Variants of a minibinder against an AtuA-like ferredoxin-fold protein

The target was an AtuA-like ferredoxin-fold domain-containing protein from the Terrabacteria group.

Target sequence: MALVQLSEIAQTRSGDKGDSSDVSIFAQNKELYEIFKQEITEERVFEHFKQLVTGPVQRFEMDNLLALKFLIDGALAGGASQSLRSDSLGKCFGSNLLRMKIEVPDHILAGAKCFRYPN

Starting binder: SRQAERAAAFPGFVEEQKARARAIFDRSGVPPEVQEAFLNAGPGIESYSDEERFGIVDAMNERTSTDALREFLRAIP

This is the structural model for those sequences.
């Protein structure tokens, strides 16, 4: 098992819709995708972003694309009382998600490409 | 899973929920290939380049409101 930052082995696409953020993360292969489903849970994503969002976090599994999609609610500064806080940068949530670290079996990690990905 | 339980108890449940989901996305103008990817009904990963995967998800993000995605999630538990 190795602790790996997602930016080393994955890519994301994100955007915002009002006070919500929409983040998708792509696995390189089926083995990594199964690890992503095990490790990148709604709870862990909420904990990762909890200082910025009020939630909830909902996950979709796009098995045909080896991708997980997350809808993250309340991304505009945790509610109405903080509505002036700019979250027009909801596209940054994808880059921020890539800072999360997960445990990956060594043999699965050995089969993965290492991405040069800006933090 | 909730979907598996419903499918076992009610034949055709999955197809009914997929039809509801397609109707939601059709009304929103979501292209068919995006709908198929979201429903896990289209071709497998070996049929998509990385650029195609990104483009499909970008189209979903651009053309689908958060409300439509939540409605879709309620249609396919």
């Amino acid at each position: 098992m190795a602790l790996v930052q997602l930016s080393e082995i994955a890519q994301t696409r994100s955007g915002d819709k009002g006070d919500s953020s929409d983040v998708s993360i792509f696995a390189q292969n089926k083995e990594l995708y199964e690890i992503f489903k095990q490790e990148i849970t709604e709870e862990r994503v909420f904990e990762h972003f909890k200082q910025l969002v009020t939630g909830p976090v909902q996950r979709f599994e796009m098995d045909n694309l080896l991708a997980l999609k997350f809808l993250i609610d309340g991304a505009l500064a945790g509610g109405a009382s903080q509505s002036l806080r700019s979250d027009s940068l909801g596209k940054c949530f994808g880059s921020n998600l890539l800072r999360m670290k997960i445990e990956v079996p060594d043999h699965i990690l050995a089969g993965a490409k290492c991405f040069r990905y800006p933090n | 899973s909730r979907q598996a339980e419903r499918a076992a108890a009610f034949p055709g449940f999955v197809e009914e929920q997929k039809a509801r989901a397609r109707a939601i996305f059709d009304r929103s103008g979501v292209p068919p290939e995006v709908q198929e990817a979201f429903l896990n009904a289209g071709p497998g990963i070996e049929s998509y380049s990385d650029e195609e995967r990104f483009g499909i998800v970008d189209a979903m993000n651009e053309r689908t409101s958060t409300d439509a995605l939540r409605e879709f999630l309620r249609a396919i538990p």

All structures and binding effects described here were predicted by computation, and none was measured.

The first mutant, F38N, replaced a phenylalanine in the binder's second helix that rested against target F60. It ranked far worse than the start, which remained the running best. The model could not place this mutant reliably, so its contacts were unknown. The small, polar asparagine probably removed hydrophobic bulk that supported the interface or the binder's fold.

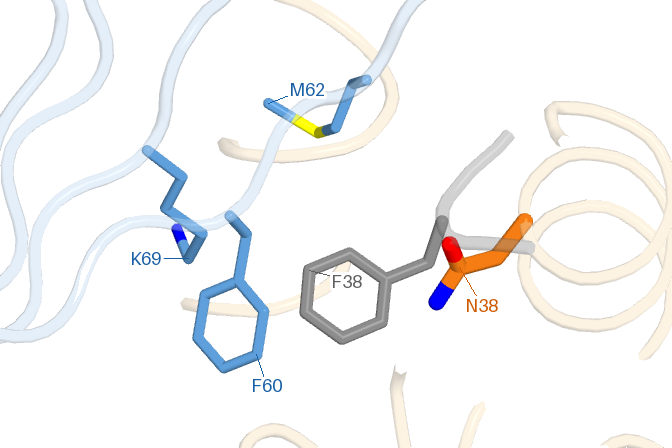
F38N laid onto the earlier pose, with the old side chain gray, the new one orange and target F60, M62 and K69 blue. Dashes in these pictures mark polar contacts in a single prediction; the description keeps to bonds found in a majority of the models.

P77Q changed the binder's C-terminal residue, a proline with no consistent target contact. The mutant was superior by the score and became the running best. Q77 lay against target F60 and hydrogen-bonded to the backbone of target E61, suggesting that its long side chain and amide anchored the chain end. Elsewhere, binder F38, D50 and L73 gained contacts with target N64, Q11 and M62, respectively.

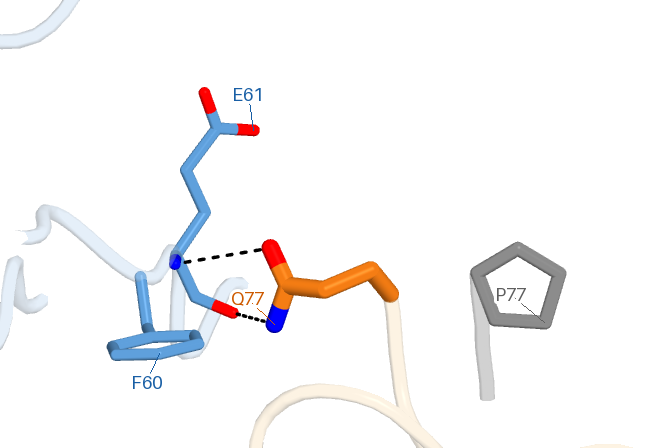
P77Q near target F60 and E61, with the old binder laid onto the new pose.

Q77V put a short, branched side chain in place of the glutamine that touched target F60 and E61. This ranked worse, and Q77 stayed. Valine only grazed target E61, apparently lacking the reach for F60 as well as an amide for the hydrogen bond.

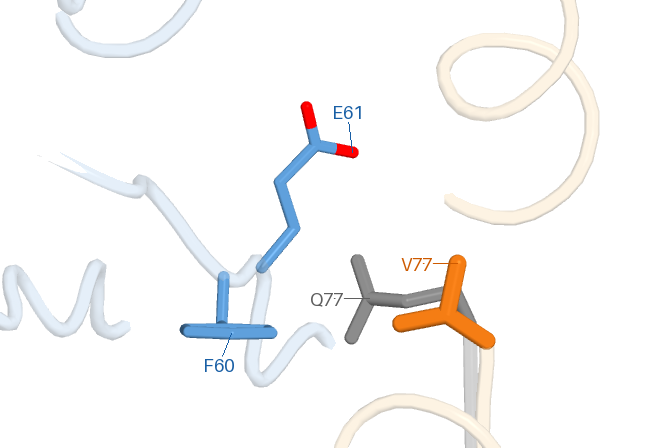
Q77V beside target F60 and E61.

In the binder's N-terminal loop, F13L replaced a ring that leaned on target N64. The ranking was about level with the running best, and the swap was not kept. Leucine also packed against N64, so this contact did not seem to require an aromatic residue.

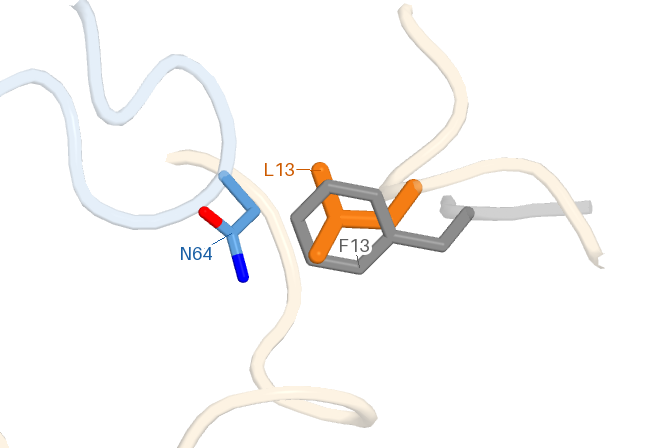
F13L next to target N64.

R53Y altered a third-helix arginine that lay against target F26 and L65 and hydrogen-bonded to the target backbone at A27 and L65. By the model, the mutant was less likely to bind, and it was dropped. Tyrosine preserved the packing but made neither hydrogen bond, and the binder shifted on the target. Arginine probably suited the site because its stem could pack while its tip held the backbone.

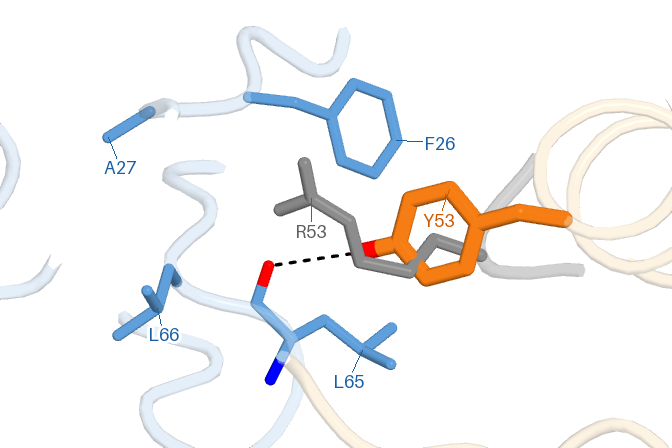
R53Y among target F26, A27, L65 and L66.

In the fourth helix, R70M replaced an arginine that touched target Q58 and L71, with a hydrogen bond to Q58 and a salt bridge to target D73. It was inferior by the score, so R70 was retained. Methionine kept only the L71 contact. Binder R74 took up a hydrogen bond to Q58, but this apparently did not make up for the lost polar contacts.

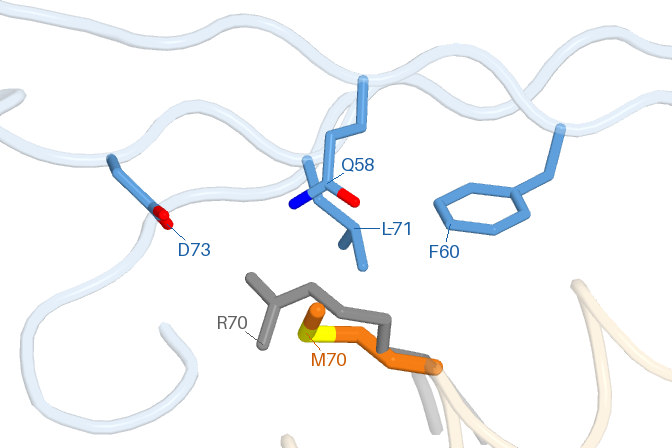
R70M with target Q58, F60, L71 and D73.

E62L exchanged a third-helix glutamate that only brushed target K17. The ranking hardly moved, and the running best stood. Leucine was just as marginal a neighbour to K17, suggesting that neither side chain contributed much to the interface.

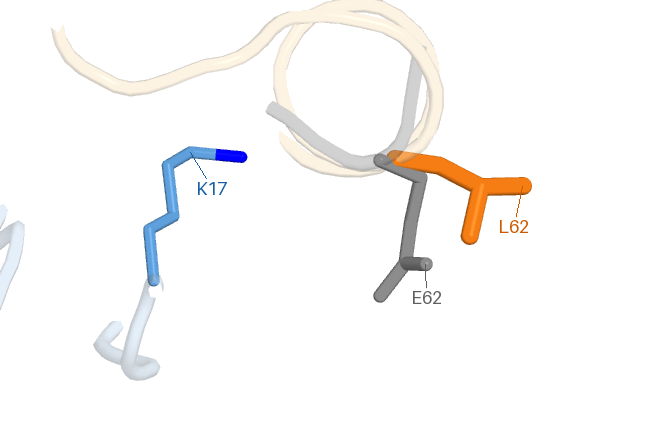
E62L near target K17.

T66M lengthened a fourth-helix residue that had only faint contact with target K17 and S20. This mutant ranked better and was carried forward as the running best, now with both P77Q and T66M. Methionine settled against target K17, S20 and L71. Its flexible, nonpolar chain probably covered surface that threonine was too short to reach.

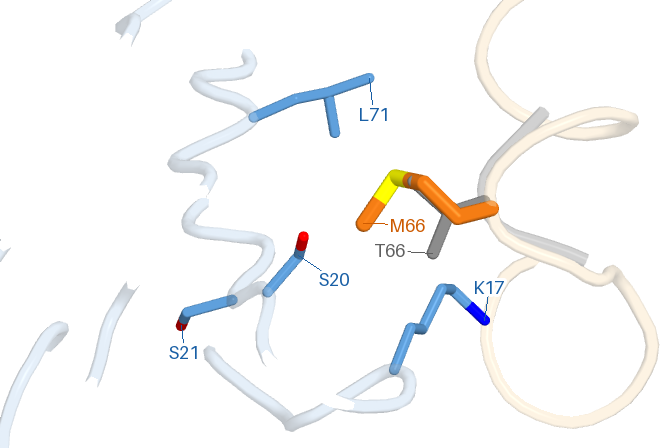
T66M with target K17, S20, S21 and L71.

L73R replaced a fourth-helix leucine nestled among target F60, M62, K69 and L71. The model judged the mutant far less likely to bind, and it was discarded. Arginine still touched F60 and hydrogen-bonded to the backbone of target R59, but left the other partners. Binder F10 also lost target D63 and N64. A charged tip was probably a poor match for this largely nonpolar patch.

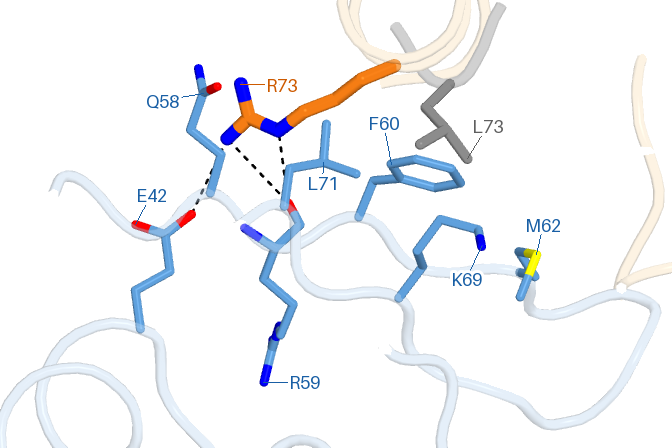
L73R with target residues including R59, F60, M62, K69 and L71.

I56K changed a third-helix isoleucine that made only glancing contact with target L65. It ranked far worse, and I56 stayed. Lysine skimmed L65 in much the same way, so the local contacts did not explain the result. Binder F10 and F13, however, lost their contacts around target D63 and N64, perhaps because the charge disturbed packing within the binder.

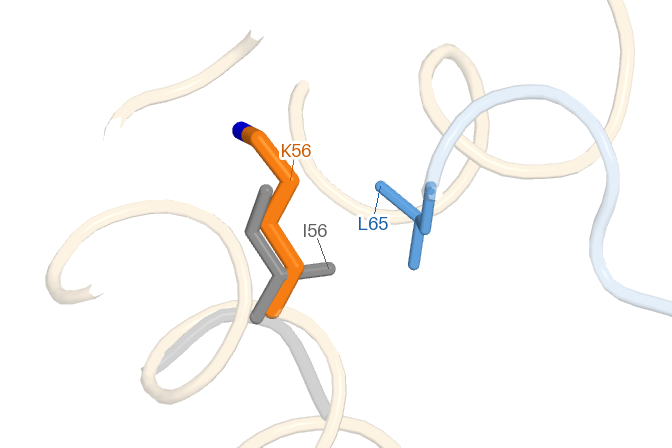
I56K beside target L65.

F38N was then made in the current running best, where the phenylalanine lay against target N64 and L65 and its backbone hydrogen-bonded to N64. The result was far inferior by the score and was set aside. Asparagine retained only the backbone bond, and binder F10 and F13 again lost their contacts. The ring appeared to matter both for its own packing and for supporting these other residues.

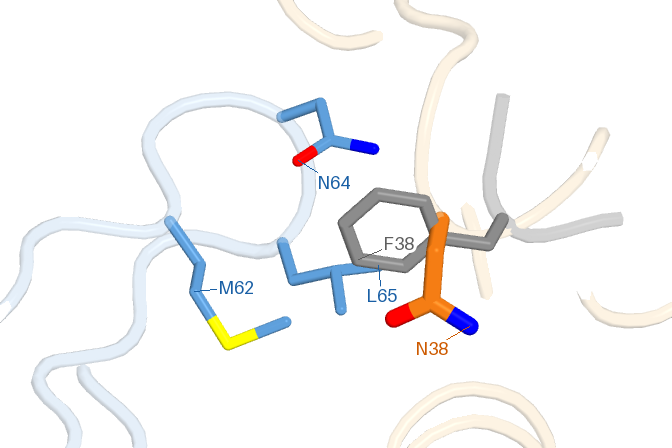
F38N with target M62, N64 and L65.

L73E placed an acidic residue where the leucine met target F60, M62, K69 and L71. This mutant ranked far worse than the running best. Glutamate touched F60 and hydrogen-bonded to target Q58, while the other packing disappeared and the binder moved on the target. With both charges disfavored, the position seemed to call for a hydrophobic side chain, and leucine remained.

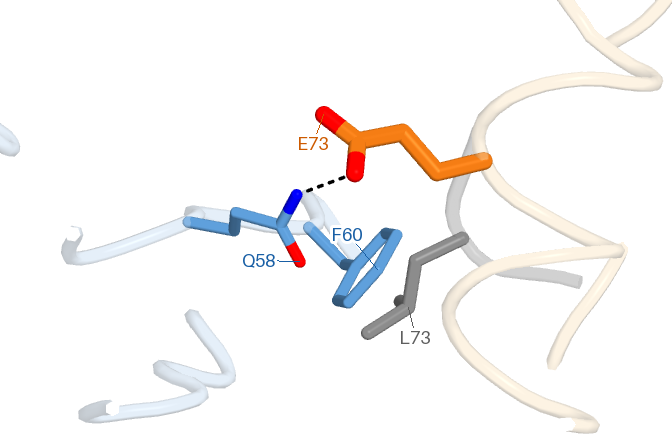
L73E near target Q58 and F60, with the old binder laid onto the new pose.

N61Q extended a third-helix asparagine that hydrogen-bonded to target D22 and K69 and, through its backbone, to target K17. By the model, binding was about as likely as before, and the swap was not adopted. Glutamine kept the K17 bond and traded the other two for a bond to the backbone of target D16 and packing against K17 and D22. The gains and losses plausibly cancelled.

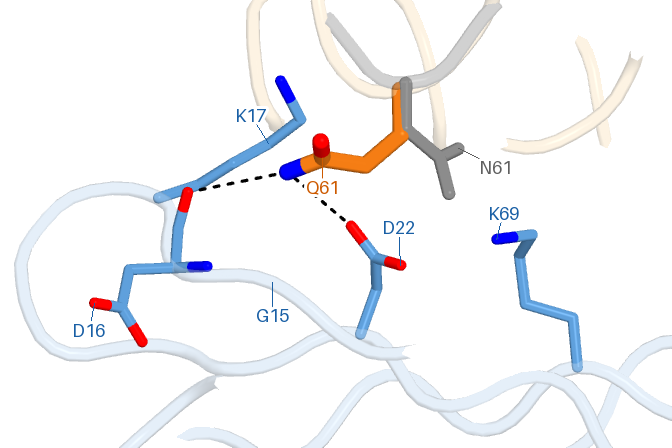
N61Q among target G15, D16, K17, D22 and K69.

V57W enlarged a third-helix valine that sat against target F26. By the score it was far inferior, so valine stayed. Tryptophan touched target R13 and K69 as well as F26. Despite the wider contact, the bulky ring may have crowded these two residues, which were polar partners of binder D58 and N61.

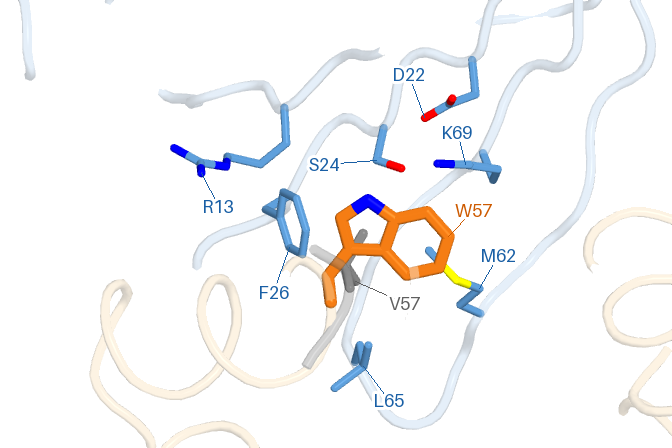
V57W with target residues including R13, F26 and K69.

P11R replaced a proline in the N-terminal loop that had no regular contact with the target. The mutant was far less likely to bind, by the model, and was not kept. Arginine found no lasting partner either, while nearby binder F10 and F13 lost their contacts around target D63 and N64. The rigid proline may have held the loop in a shape that presented those rings.

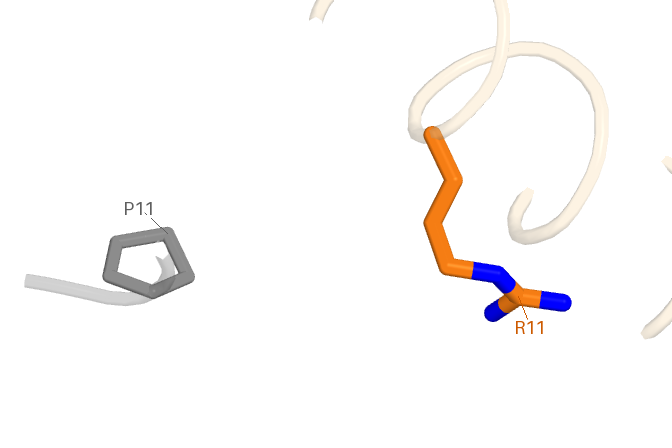
P11R with the old binder laid onto the new pose and no target residue close enough to draw.

In the same loop, A8I changed an alanine whose backbone hydrogen-bonded to target K30. It ranked about the same, leaving the running best in place. Isoleucine only just reached K30, while binder L69 gained contact with target L71. The hydrogen bond may have been worth little, or its loss may have been offset.

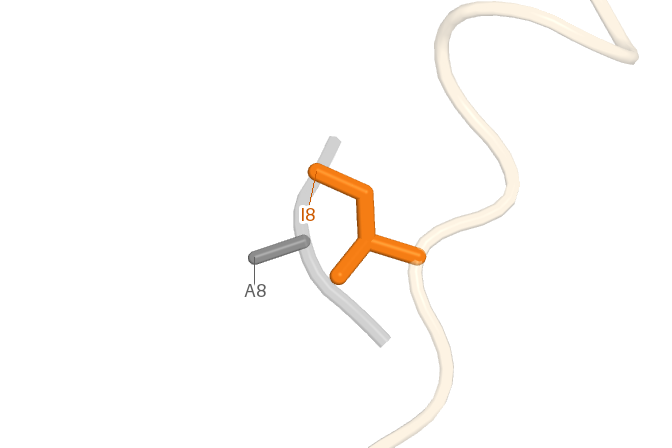
A8I with the old binder laid onto the new pose and no target residue near enough to show.

T64M altered the loop between the third and fourth helices, where the threonine's backbone hydrogen-bonded to target K17. Superior by the score, this mutant became the running best. Methionine made the same backbone bond, and the only added contact was between binder A7 and target K30. The contacts gave no clear explanation, although a change in the loop's preferred shape was possible.

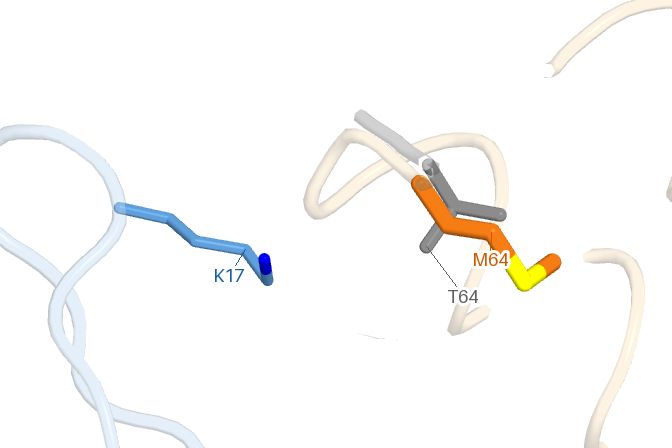
T64M beside target K17.

Q3A shortened a glutamine near the binder's N-terminus that had no persistent target partner. The mutant was essentially tied with the running best and was not carried forward. Alanine also stayed out of steady contact, as would be expected of a position outside the interface.

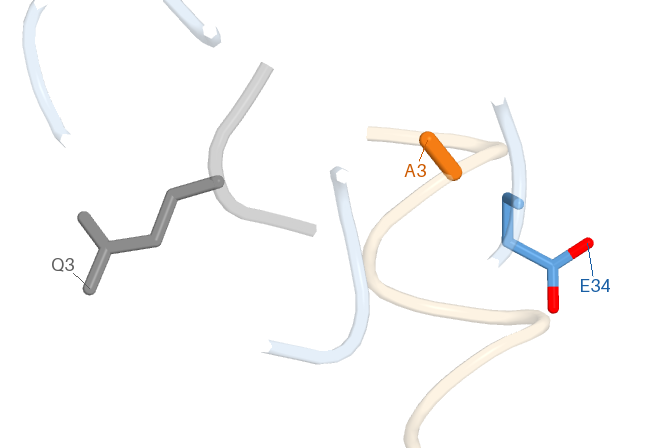
Q3A and target E34, with the old binder laid onto the new pose.

F38L substituted leucine for the ring that now met target M62, N64 and L65, at a position whose backbone also bonded to N64. It ranked far worse and was rejected. Only the backbone bond survived, and binder A7, F13 and D50 lost contacts with target K30, N64 and Q11, respectively. Taken with F38N, this suggested that the site needed the size or flat shape of phenylalanine as well as its hydrophobicity.

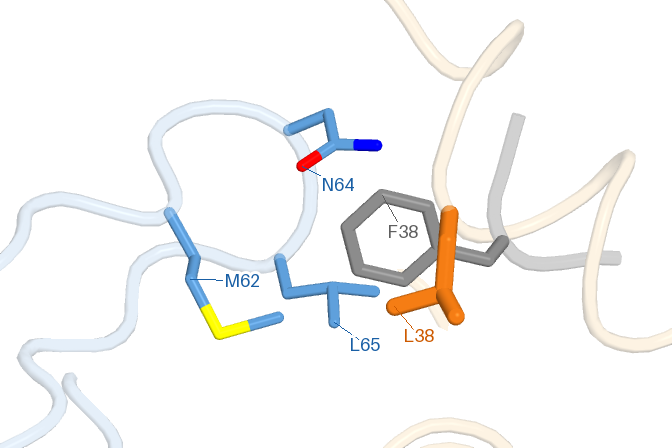
F38L with target M62, N64 and L65.

The best design overall was T64M+T66M+P77Q, which ranked far better than the start and had a confidently predicted interface.

Final binder: SRQAERAAAFPGFVEEQKARARAIFDRSGVPPEVQEAFLNAGPGIESYSDEERFGIVDAMNERMSMDALREFLRAIQ

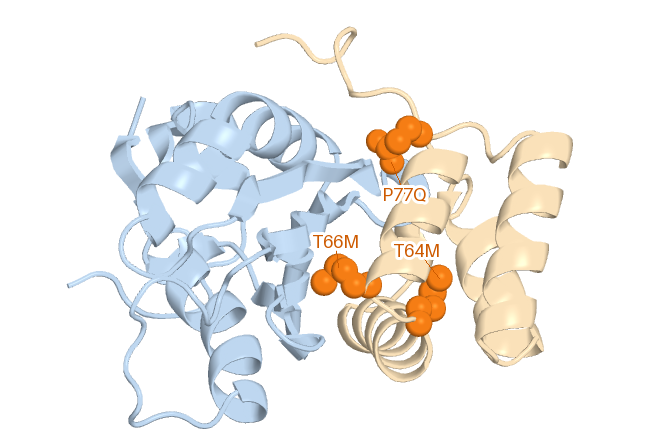
The final complex, with the target pale blue, the binder pale orange and side chains that differ from the start as orange spheres.

The predictions favored a binder that covered the target's nonpolar surface with side chains of matching size. They preferred phenylalanine at binder position 38 against target M62, N64 and L65, and leucine at 73 among target F60, M62, K69 and L71. A small valine suited position 57 against target F26, while the longer methionine suited 66 against target K17, S20 and L71. Methionine was also favored at binder position 64, for unclear reasons.

Around that surface, the model preferred long polar residues that could both pack and bond: binder R53 to the target backbone at A27 and L65, binder R70 to target Q58 and D73, and binder Q77 to the backbone of target E61. The modelled interface also included packing by binder I45 and F54 and a salt bridge from binder D58 to target R13, though these positions were never varied.

Binder positions 3, 8, 13, 61 and 62 each tolerated the one swap tried. The predictions argued against giving up the polar bonds at binder positions 53, 70 and 77. They argued most strongly against either charge at 73, lysine at 56, tryptophan at 57, a smaller residue at 38, and arginine in place of the loop proline at 11.